# A nanobody for the XerC core-binding domain

The target is the core-binding domain of the tyrosine recombinase XerC from Escherichia coli O1:K1 / APEC. The binding site is mostly helical and mixes hydrophobic side chains with polar and charged ones.

Target sequence: TDLHTDVERYLRYLSVERQLSPITLLNYQRQLEAIIHFASENGLQSWQQCDVTMVRNFAVRSRRKGLGAASLALRLSALRSFFDWLV

Starting nanobody (VHH) sequence: DVQLVESGGGLVQAGGSLRLSCAASGFTLSGHSTYWGRQAPGKGREWVSGITVLIRYKAYASSVKGRFTISRDNAKNTLYLQMNNLKPEDTALYYCAKPSSDPYSDKDYWGQGTQVTVSS

This is the structural model for those sequences.
């Protein structure tokens, strides 16, 4: 789908053009797979349908479900970087 | 439900080789990122090598790059680590791992590990 395609393109960009470390790429992939799951559950077919309120709700739910502070910080960083890249 | 079982460890002389296997059940390797880690006595866990699923990228820690090769056999649902030119500092409990598929969990599933001991 468009959701997975954009994430795959972004991860390839980070790997090839930014040459991020393999561990960083694995961590980003983990966080981006989580938002793909969230977006799909909410019926999104493209990232253009994802607004700031939806991202905030995802972050709040992640903390409520017990995601640790460091993992949440990484998740928010990965999401910001991804959405900045999409623009 | 998710289970990872490592094998292939043992005692080997420096310069030798071993091939580790990780039999996976409860999920398919082709659809999930997986990695090898190790823990030497009295030290923290160290990431060794991994495969990312979305871009099929293989990665290695600098300490093992050029000596270790990660691979998988999707038909057997098994992850491998070929370790060549082993050194005493490679002595550790080696385990394979899979990140949780739960979008709200930061837990990983780990196997019990297989011991690799490299004698000088």
């Amino acid at each position: 789908t468009d959701l997975h395609t954009d994430v795959e393109r972004y991860l390839r960009y980070l790997s090839v053009e930014r040459q991020l470390s393999p561990i960083t790429l694995l961590n980003y992939q983990r966080q981006l797979e989580a938002i793909i799951h969230f977006a799909s559950e909410n019926g999104l077919q493209s990232w253009q349908q994802c607004d700031v309120t939806m991202v905030r709700n995802f972050a709040v739910r992640s903390r409520r479900k017990g995601l640790g502070a460091a993992s949440l910080a990484l998740r928010l960083s990965a999401l910001r970087s991804f959405f900045d890249w999409l623009v | 439900d998710v289970q990872l079982v490592e094998s292939g460890g043992g005692l080997v002389q420096a310069g030798g080789s071993l091939r580790l296997s990780c039999a996976a059940s409860g999920f398919t390797l082709s659809g999930h990122s997986t990695y090898w880690g190790r823990q030497a006595p009295g030290k923290g866990r160290e990431w060794v090598s991994g495969i990312t699923v979305l871009i099929r990228y293989k990665a290695y820690a600098s300490s093992v790059k050029g000596r270790f090769t990660i691979s998988r056999d999707n038909a057997k649902n098994t992850l491998y680590l070929q370790m060549n030119n082993l050194k005493p500092e490679d002595t550790a409990l080696y385990y394979c791992a899979k990140p949780s598929s739960d979008p709200y969990s930061d837990k990983d599933y780990w196997g019990q590990g297989t011991q690799v001991t490299v004698s000088s």

None of these binders has been made or tested; structures and outcomes alike are computed. Numbering is sequential along each chain, not by an antibody scheme. Each candidate makes replacements in the best design so far, initially the starting nanobody.

## CDR3 and the centre of CDR2

Problem: How does D106→N affect the bound state?

Solution: It is predicted to destabilise it. Binder D106 rests against target L67 and hydrogen-bonds to target S71. Asparagine is similar in size, so the lost charge may matter, but the candidate has no reliable pose to confirm this.

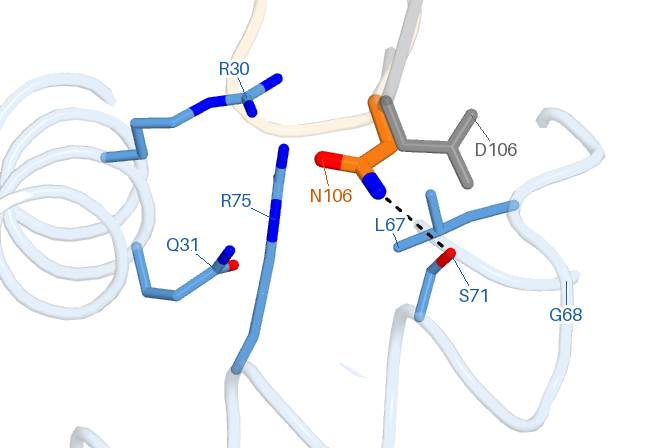
D106→N near target L67, S71 and R75, with the old side chain gray, the new one orange and target residues blue. In every panel, a dashed line is a polar contact in that particular model; the description keeps to bonds found in a majority of the models.

Problem: Does T52→I + S105→T bind more poorly than the best design so far?

Solution: No, predicted binding is comparable, and neither replacement is kept. Binder position 52 trades target L26 and Q29 for L25, while position 105 still only grazes target L67.

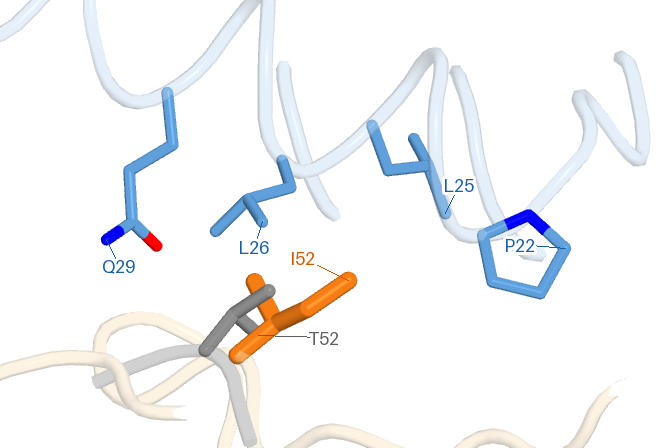
T52→I among target P22, L25, L26 and Q29.

Problem: With T52→I alone, would the binder hold on more firmly?

Solution: Yes, a firmer hold is predicted, and I52 is carried forward. It keeps threonine's contacts with target L26 and Q29 and adds L25, so a hydrophobic side chain seems to suit these leucines. S105→T apparently cancels this benefit in the previous candidate.

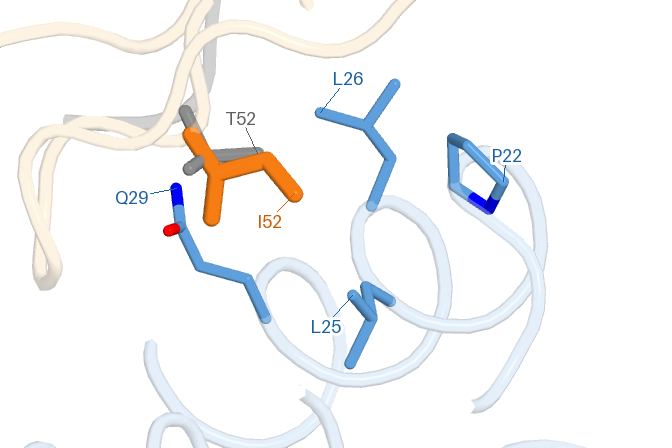
T52→I beside target L25, L26 and Q29.

## Around target Q29

Problem: Does L54→Q count as a gain in binding?

Solution: No, it is predicted to lose binding. Binder L54 lies against target L11, Q29 and E33, whereas glutamine offers only a hydrogen bond to E33. That bond probably cannot repay the lost packing.

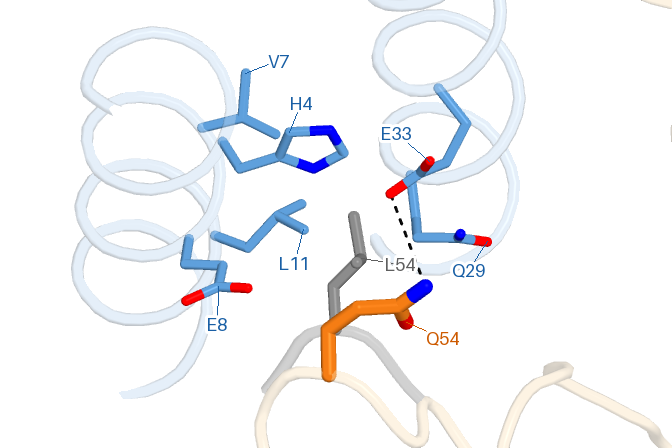
L54→Q near target L11, Q29 and E33.

Problem: Does S33→L compromise binding?

Solution: Yes, modelled binding suffers. Leucine reaches target L26 but gives up serine's hydrogen bond to target Q29, and binder L54 loses its backbone bond to the same residue. A small polar side chain appears to fit better.

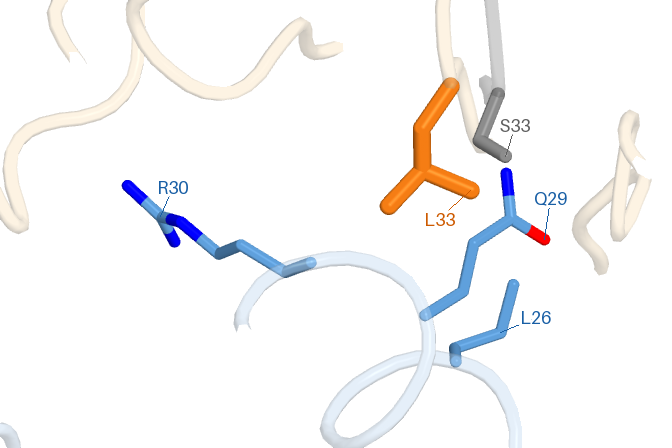
S33→L beside target L26, Q29 and R30.

## The CDR3 tip and CDR1

Problem: What does Y104→K do to the bound state?

Solution: It is predicted to destabilise it greatly. Binder Y104 nestles among target F58, R61, S62 and K65, and no dependable pose emerges with lysine. Losing the ring and bringing positive charge to a basic patch are both plausible causes.

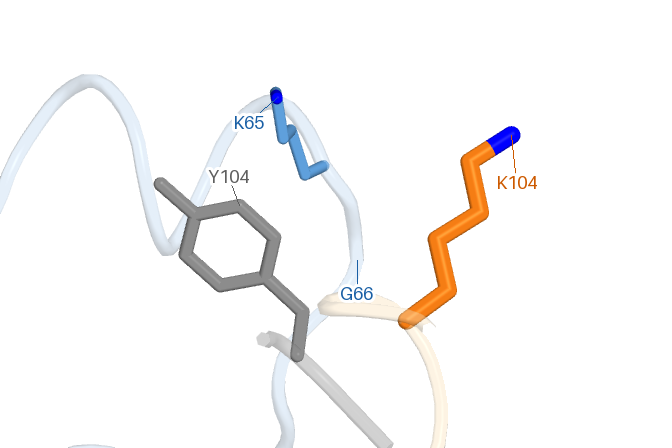
Y104→K near target K65 and G66, with the old binder laid onto the new pose.

Problem: Is S33→L + P103→Y a poorer binder than the best design so far?

Solution: Yes, it is predicted to be. Binder Y103 keeps proline's contacts and adds target E33, but L33 again lacks the hydrogen bond to target Q29. Since S33→L is unfavorable alone, the tyrosine cannot be singled out for blame.

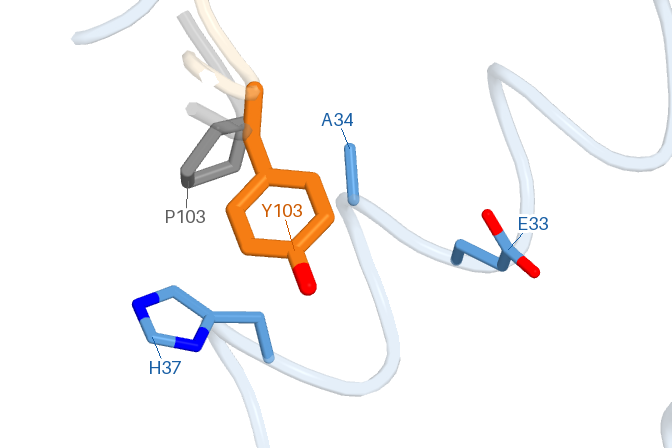
P103→Y beside target E33, A34 and H37.

## CDR2 and the flanks of CDR3

Problem: Would I55→Y give a firmer grip?

Solution: No, the computed grip is about the same, and I55 stays. Isoleucine touches target E8, L11 and R12, while tyrosine instead hydrogen-bonds to target E33. Binder V53 picks up target L11 and L25, which may compensate.

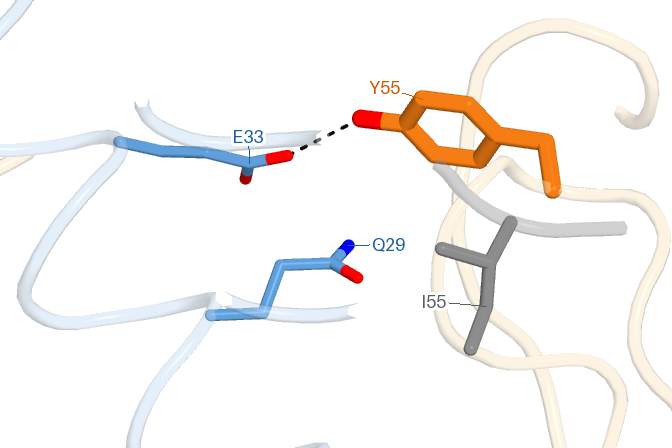
I55→Y near target Q29 and E33, with the old binder laid onto the new pose.

Problem: Is K107→Q a gain-of-binding replacement?

Solution: No, it is predicted to be neutral and is not kept. Binder position 107 loses its backbone hydrogen bond to target R30, perhaps offset by a bond gained between binder Y104 and target R61.

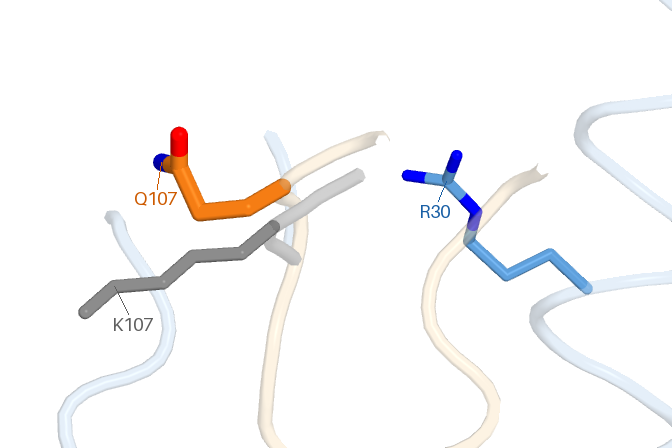
K107→Q beside target R30.

Problem: Does V53→N + L54→I weaken binding?

Solution: No, it strengthens predicted binding, and both replacements are carried forward. Binder I54 retains leucine's contacts with target L11, Q29 and E33 and adds E8, while position 53 remains marginal. Isoleucine's branching may fit better, though this candidate cannot separate the two replacements.

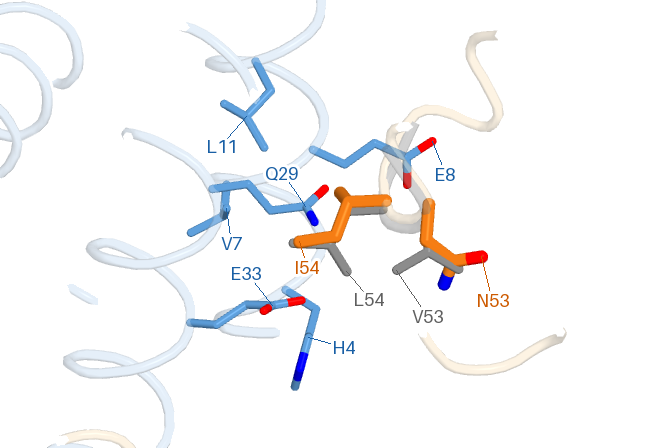
V53→N + L54→I near target E8, L11, Q29 and E33.

Problem: How does the bound state respond to P103→K?

Solution: Its computed stability is about the same, so P103 stays. Lysine preserves the contacts with target A34, H37 and R75, adding target F38 and a salt bridge to target E41. The cost of exchanging rigid proline for a flexible residue may cancel these gains.

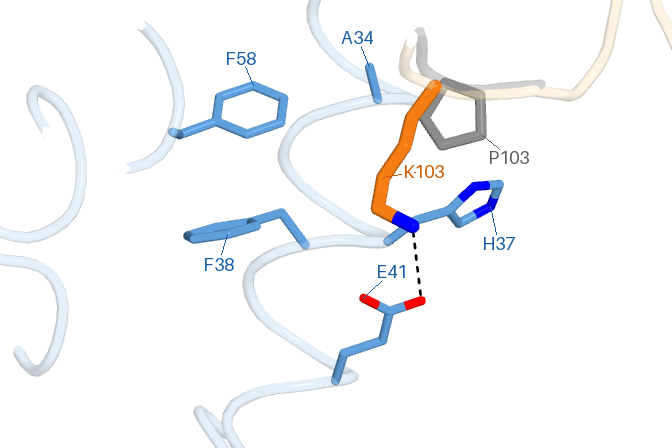
P103→K among target A34, H37, F38 and E41.

## Around target L26 and R30

Problem: Does I52→F bind less well than the best design so far?

Solution: No, modelled binding is similar, and I52 remains. The ring adds target P22 to L25 and L26, but binder W47 loses target L26 and binder I54 loses its backbone bond to target Q29. The extra bulk seems merely to redistribute contacts.

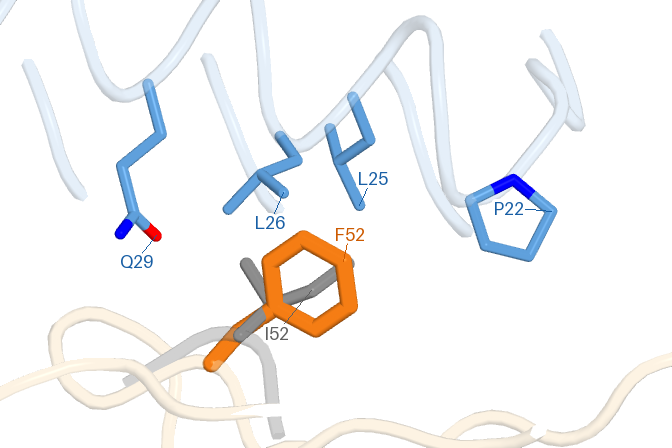
I52→F beside target P22, L25 and L26.

Problem: Would I52→F + P99→E hold the target more tightly?

Solution: No, the predicted hold is far weaker. I52→F alone is neutral, which implicates P99→E, at least in this pairing. Binder P99 only brushes target R30; glutamate forms a salt bridge with it but also approaches target E33. Charge repulsion and lost loop rigidity may outweigh the bridge.

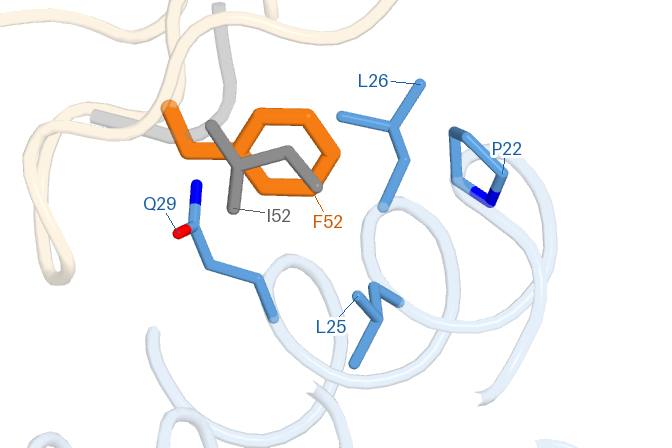
I52→F among target P22, L25, L26 and Q29.

Problem: With binder N53 and I54 now in place, does K107→Q gain binding?

Solution: No, it shows a slight predicted loss. Binder positions 107 and 106 both lose backbone hydrogen bonds to target R30. The earlier K107→Q candidate loses only the first, which may account for the difference.

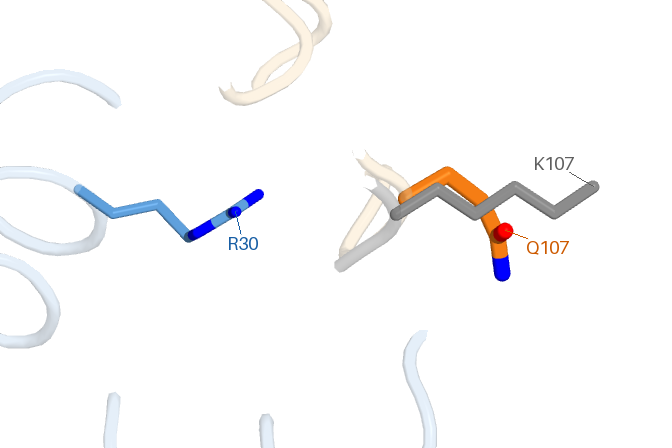
K107→Q next to target R30.

Problem: Does Y35→V impair binding?

Solution: Yes, predicted binding falls. Binder Y35 has no consistent target contact and valine scarcely reaches target L26, so direct contacts do not explain the result. Tyrosine may help support the binder's own loops.

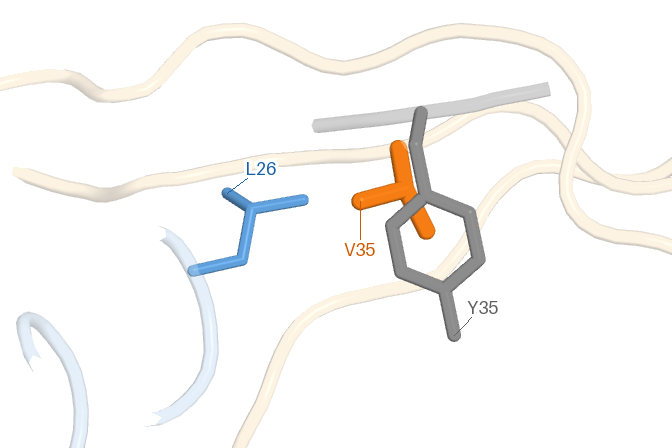
Y35→V near target L26.

## The CDR2 edge and the CDR3 tip

Problem: What is the effect of Y57→K on the bound state?

Solution: It is predicted to stabilise it, and K57 is carried forward. Tyrosine only skims target S15, whereas lysine hydrogen-bonds to it, probably helped by its flexible reach. Binder P99 also settles against target R30.

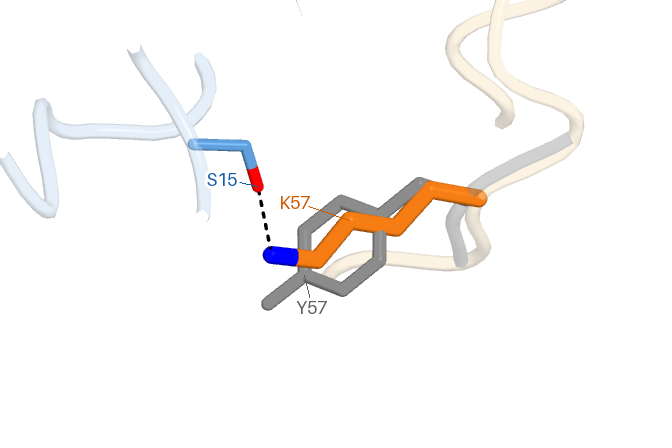
Y57→K beside target S15.

Problem: Is binding poorer with R56→D?

Solution: No, it is computed to be comparable, and R56 stays. Arginine forms a salt bridge with target E8 but sits near the like-charged target R12, while aspartate makes no lasting contact. Removing an attraction and a repulsion together may even out.

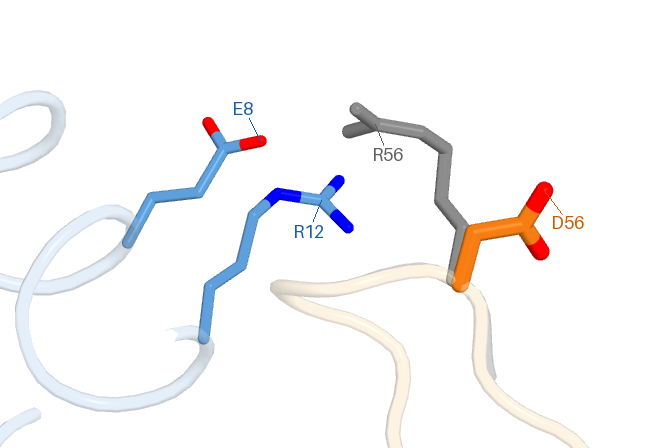
R56→D near target E8 and R12.

Problem: Would I55→N + Y104→S make the binder hold more firmly?

Solution: No, it is expected to hold far less firmly, and its pose is uncertain. Small polar residues replace both the isoleucine against target L11 and R12 and the ring against target F58, R61, S62 and K65. Lost packing is the likely cause, though each replacement's share is unknown.

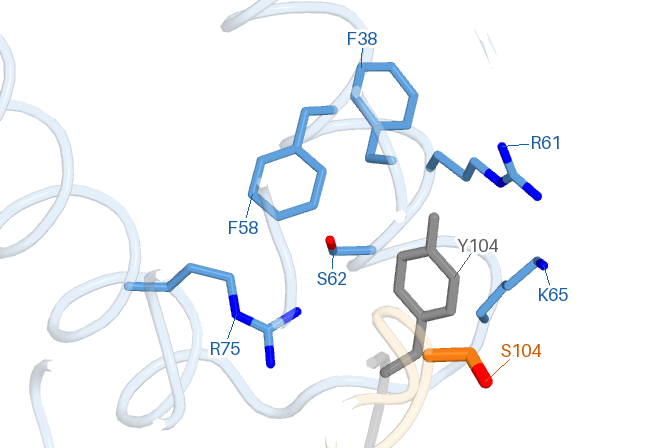
Y104→S among target F58, R61, S62 and K65.

Problem: Should I54→L be considered a gain in binding?

Solution: No, predicted binding slips slightly, so I54 stays. Leucine keeps target L11, Q29 and E33 but loses E8. With binder N53 unchanged, this suggests that isoleucine supplies at least part of the benefit of V53→N + L54→I.

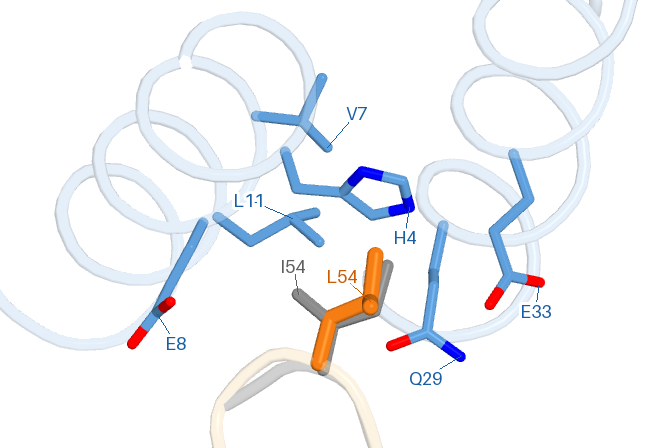
I54→L near target E8, L11, Q29 and E33.

## The whole interface

The best design overall carries T52→I + V53→N + L54→I + Y57→K, all in CDR2. It is predicted to bind far better than the starting nanobody, with moderate confidence in the modelled interface.

Final sequence: DVQLVESGGGLVQAGGSLRLSCAASGFTLSGHSTYWGRQAPGKGREWVSGIINIIRKKAYASSVKGRFTISRDNAKNTLYLQMNNLKPEDTALYYCAKPSSDPYSDKDYWGQGTQVTVSS

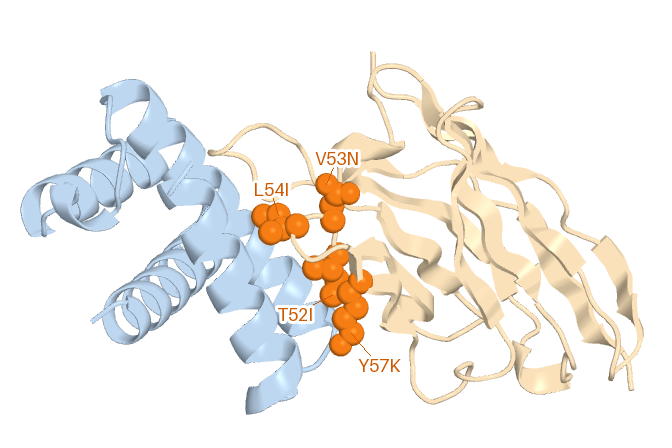
The final complex, with the target pale blue, the binder pale orange and the side chains that differ from the start as orange spheres.

The predictions favor a hydrophobic CDR2 with a polar edge: isoleucine at binder position 52 against target L25 and L26, isoleucine at 54 against target L11 and its neighbours, and lysine at 57 reaching target S15. In CDR1 they favor keeping the small S33, which hydrogen-bonds to target Q29, and the aromatic Y35.

In CDR3 they favor the ring of binder Y104 against target F58 and R61, the acidic D106 at target S71, and proline at 99. Binder positions 55, 56 and 103 each tolerate a very different side chain without predicted gain.

The predictions argue against glutamine at binder position 54, leucine at 33, valine at 35, lysine at 104, asparagine at 106 and, at least alongside F52, glutamate at 99. On this target, a new hydrogen bond or salt bridge does not reliably improve computed binding, especially when it costs packing or brings like charges together.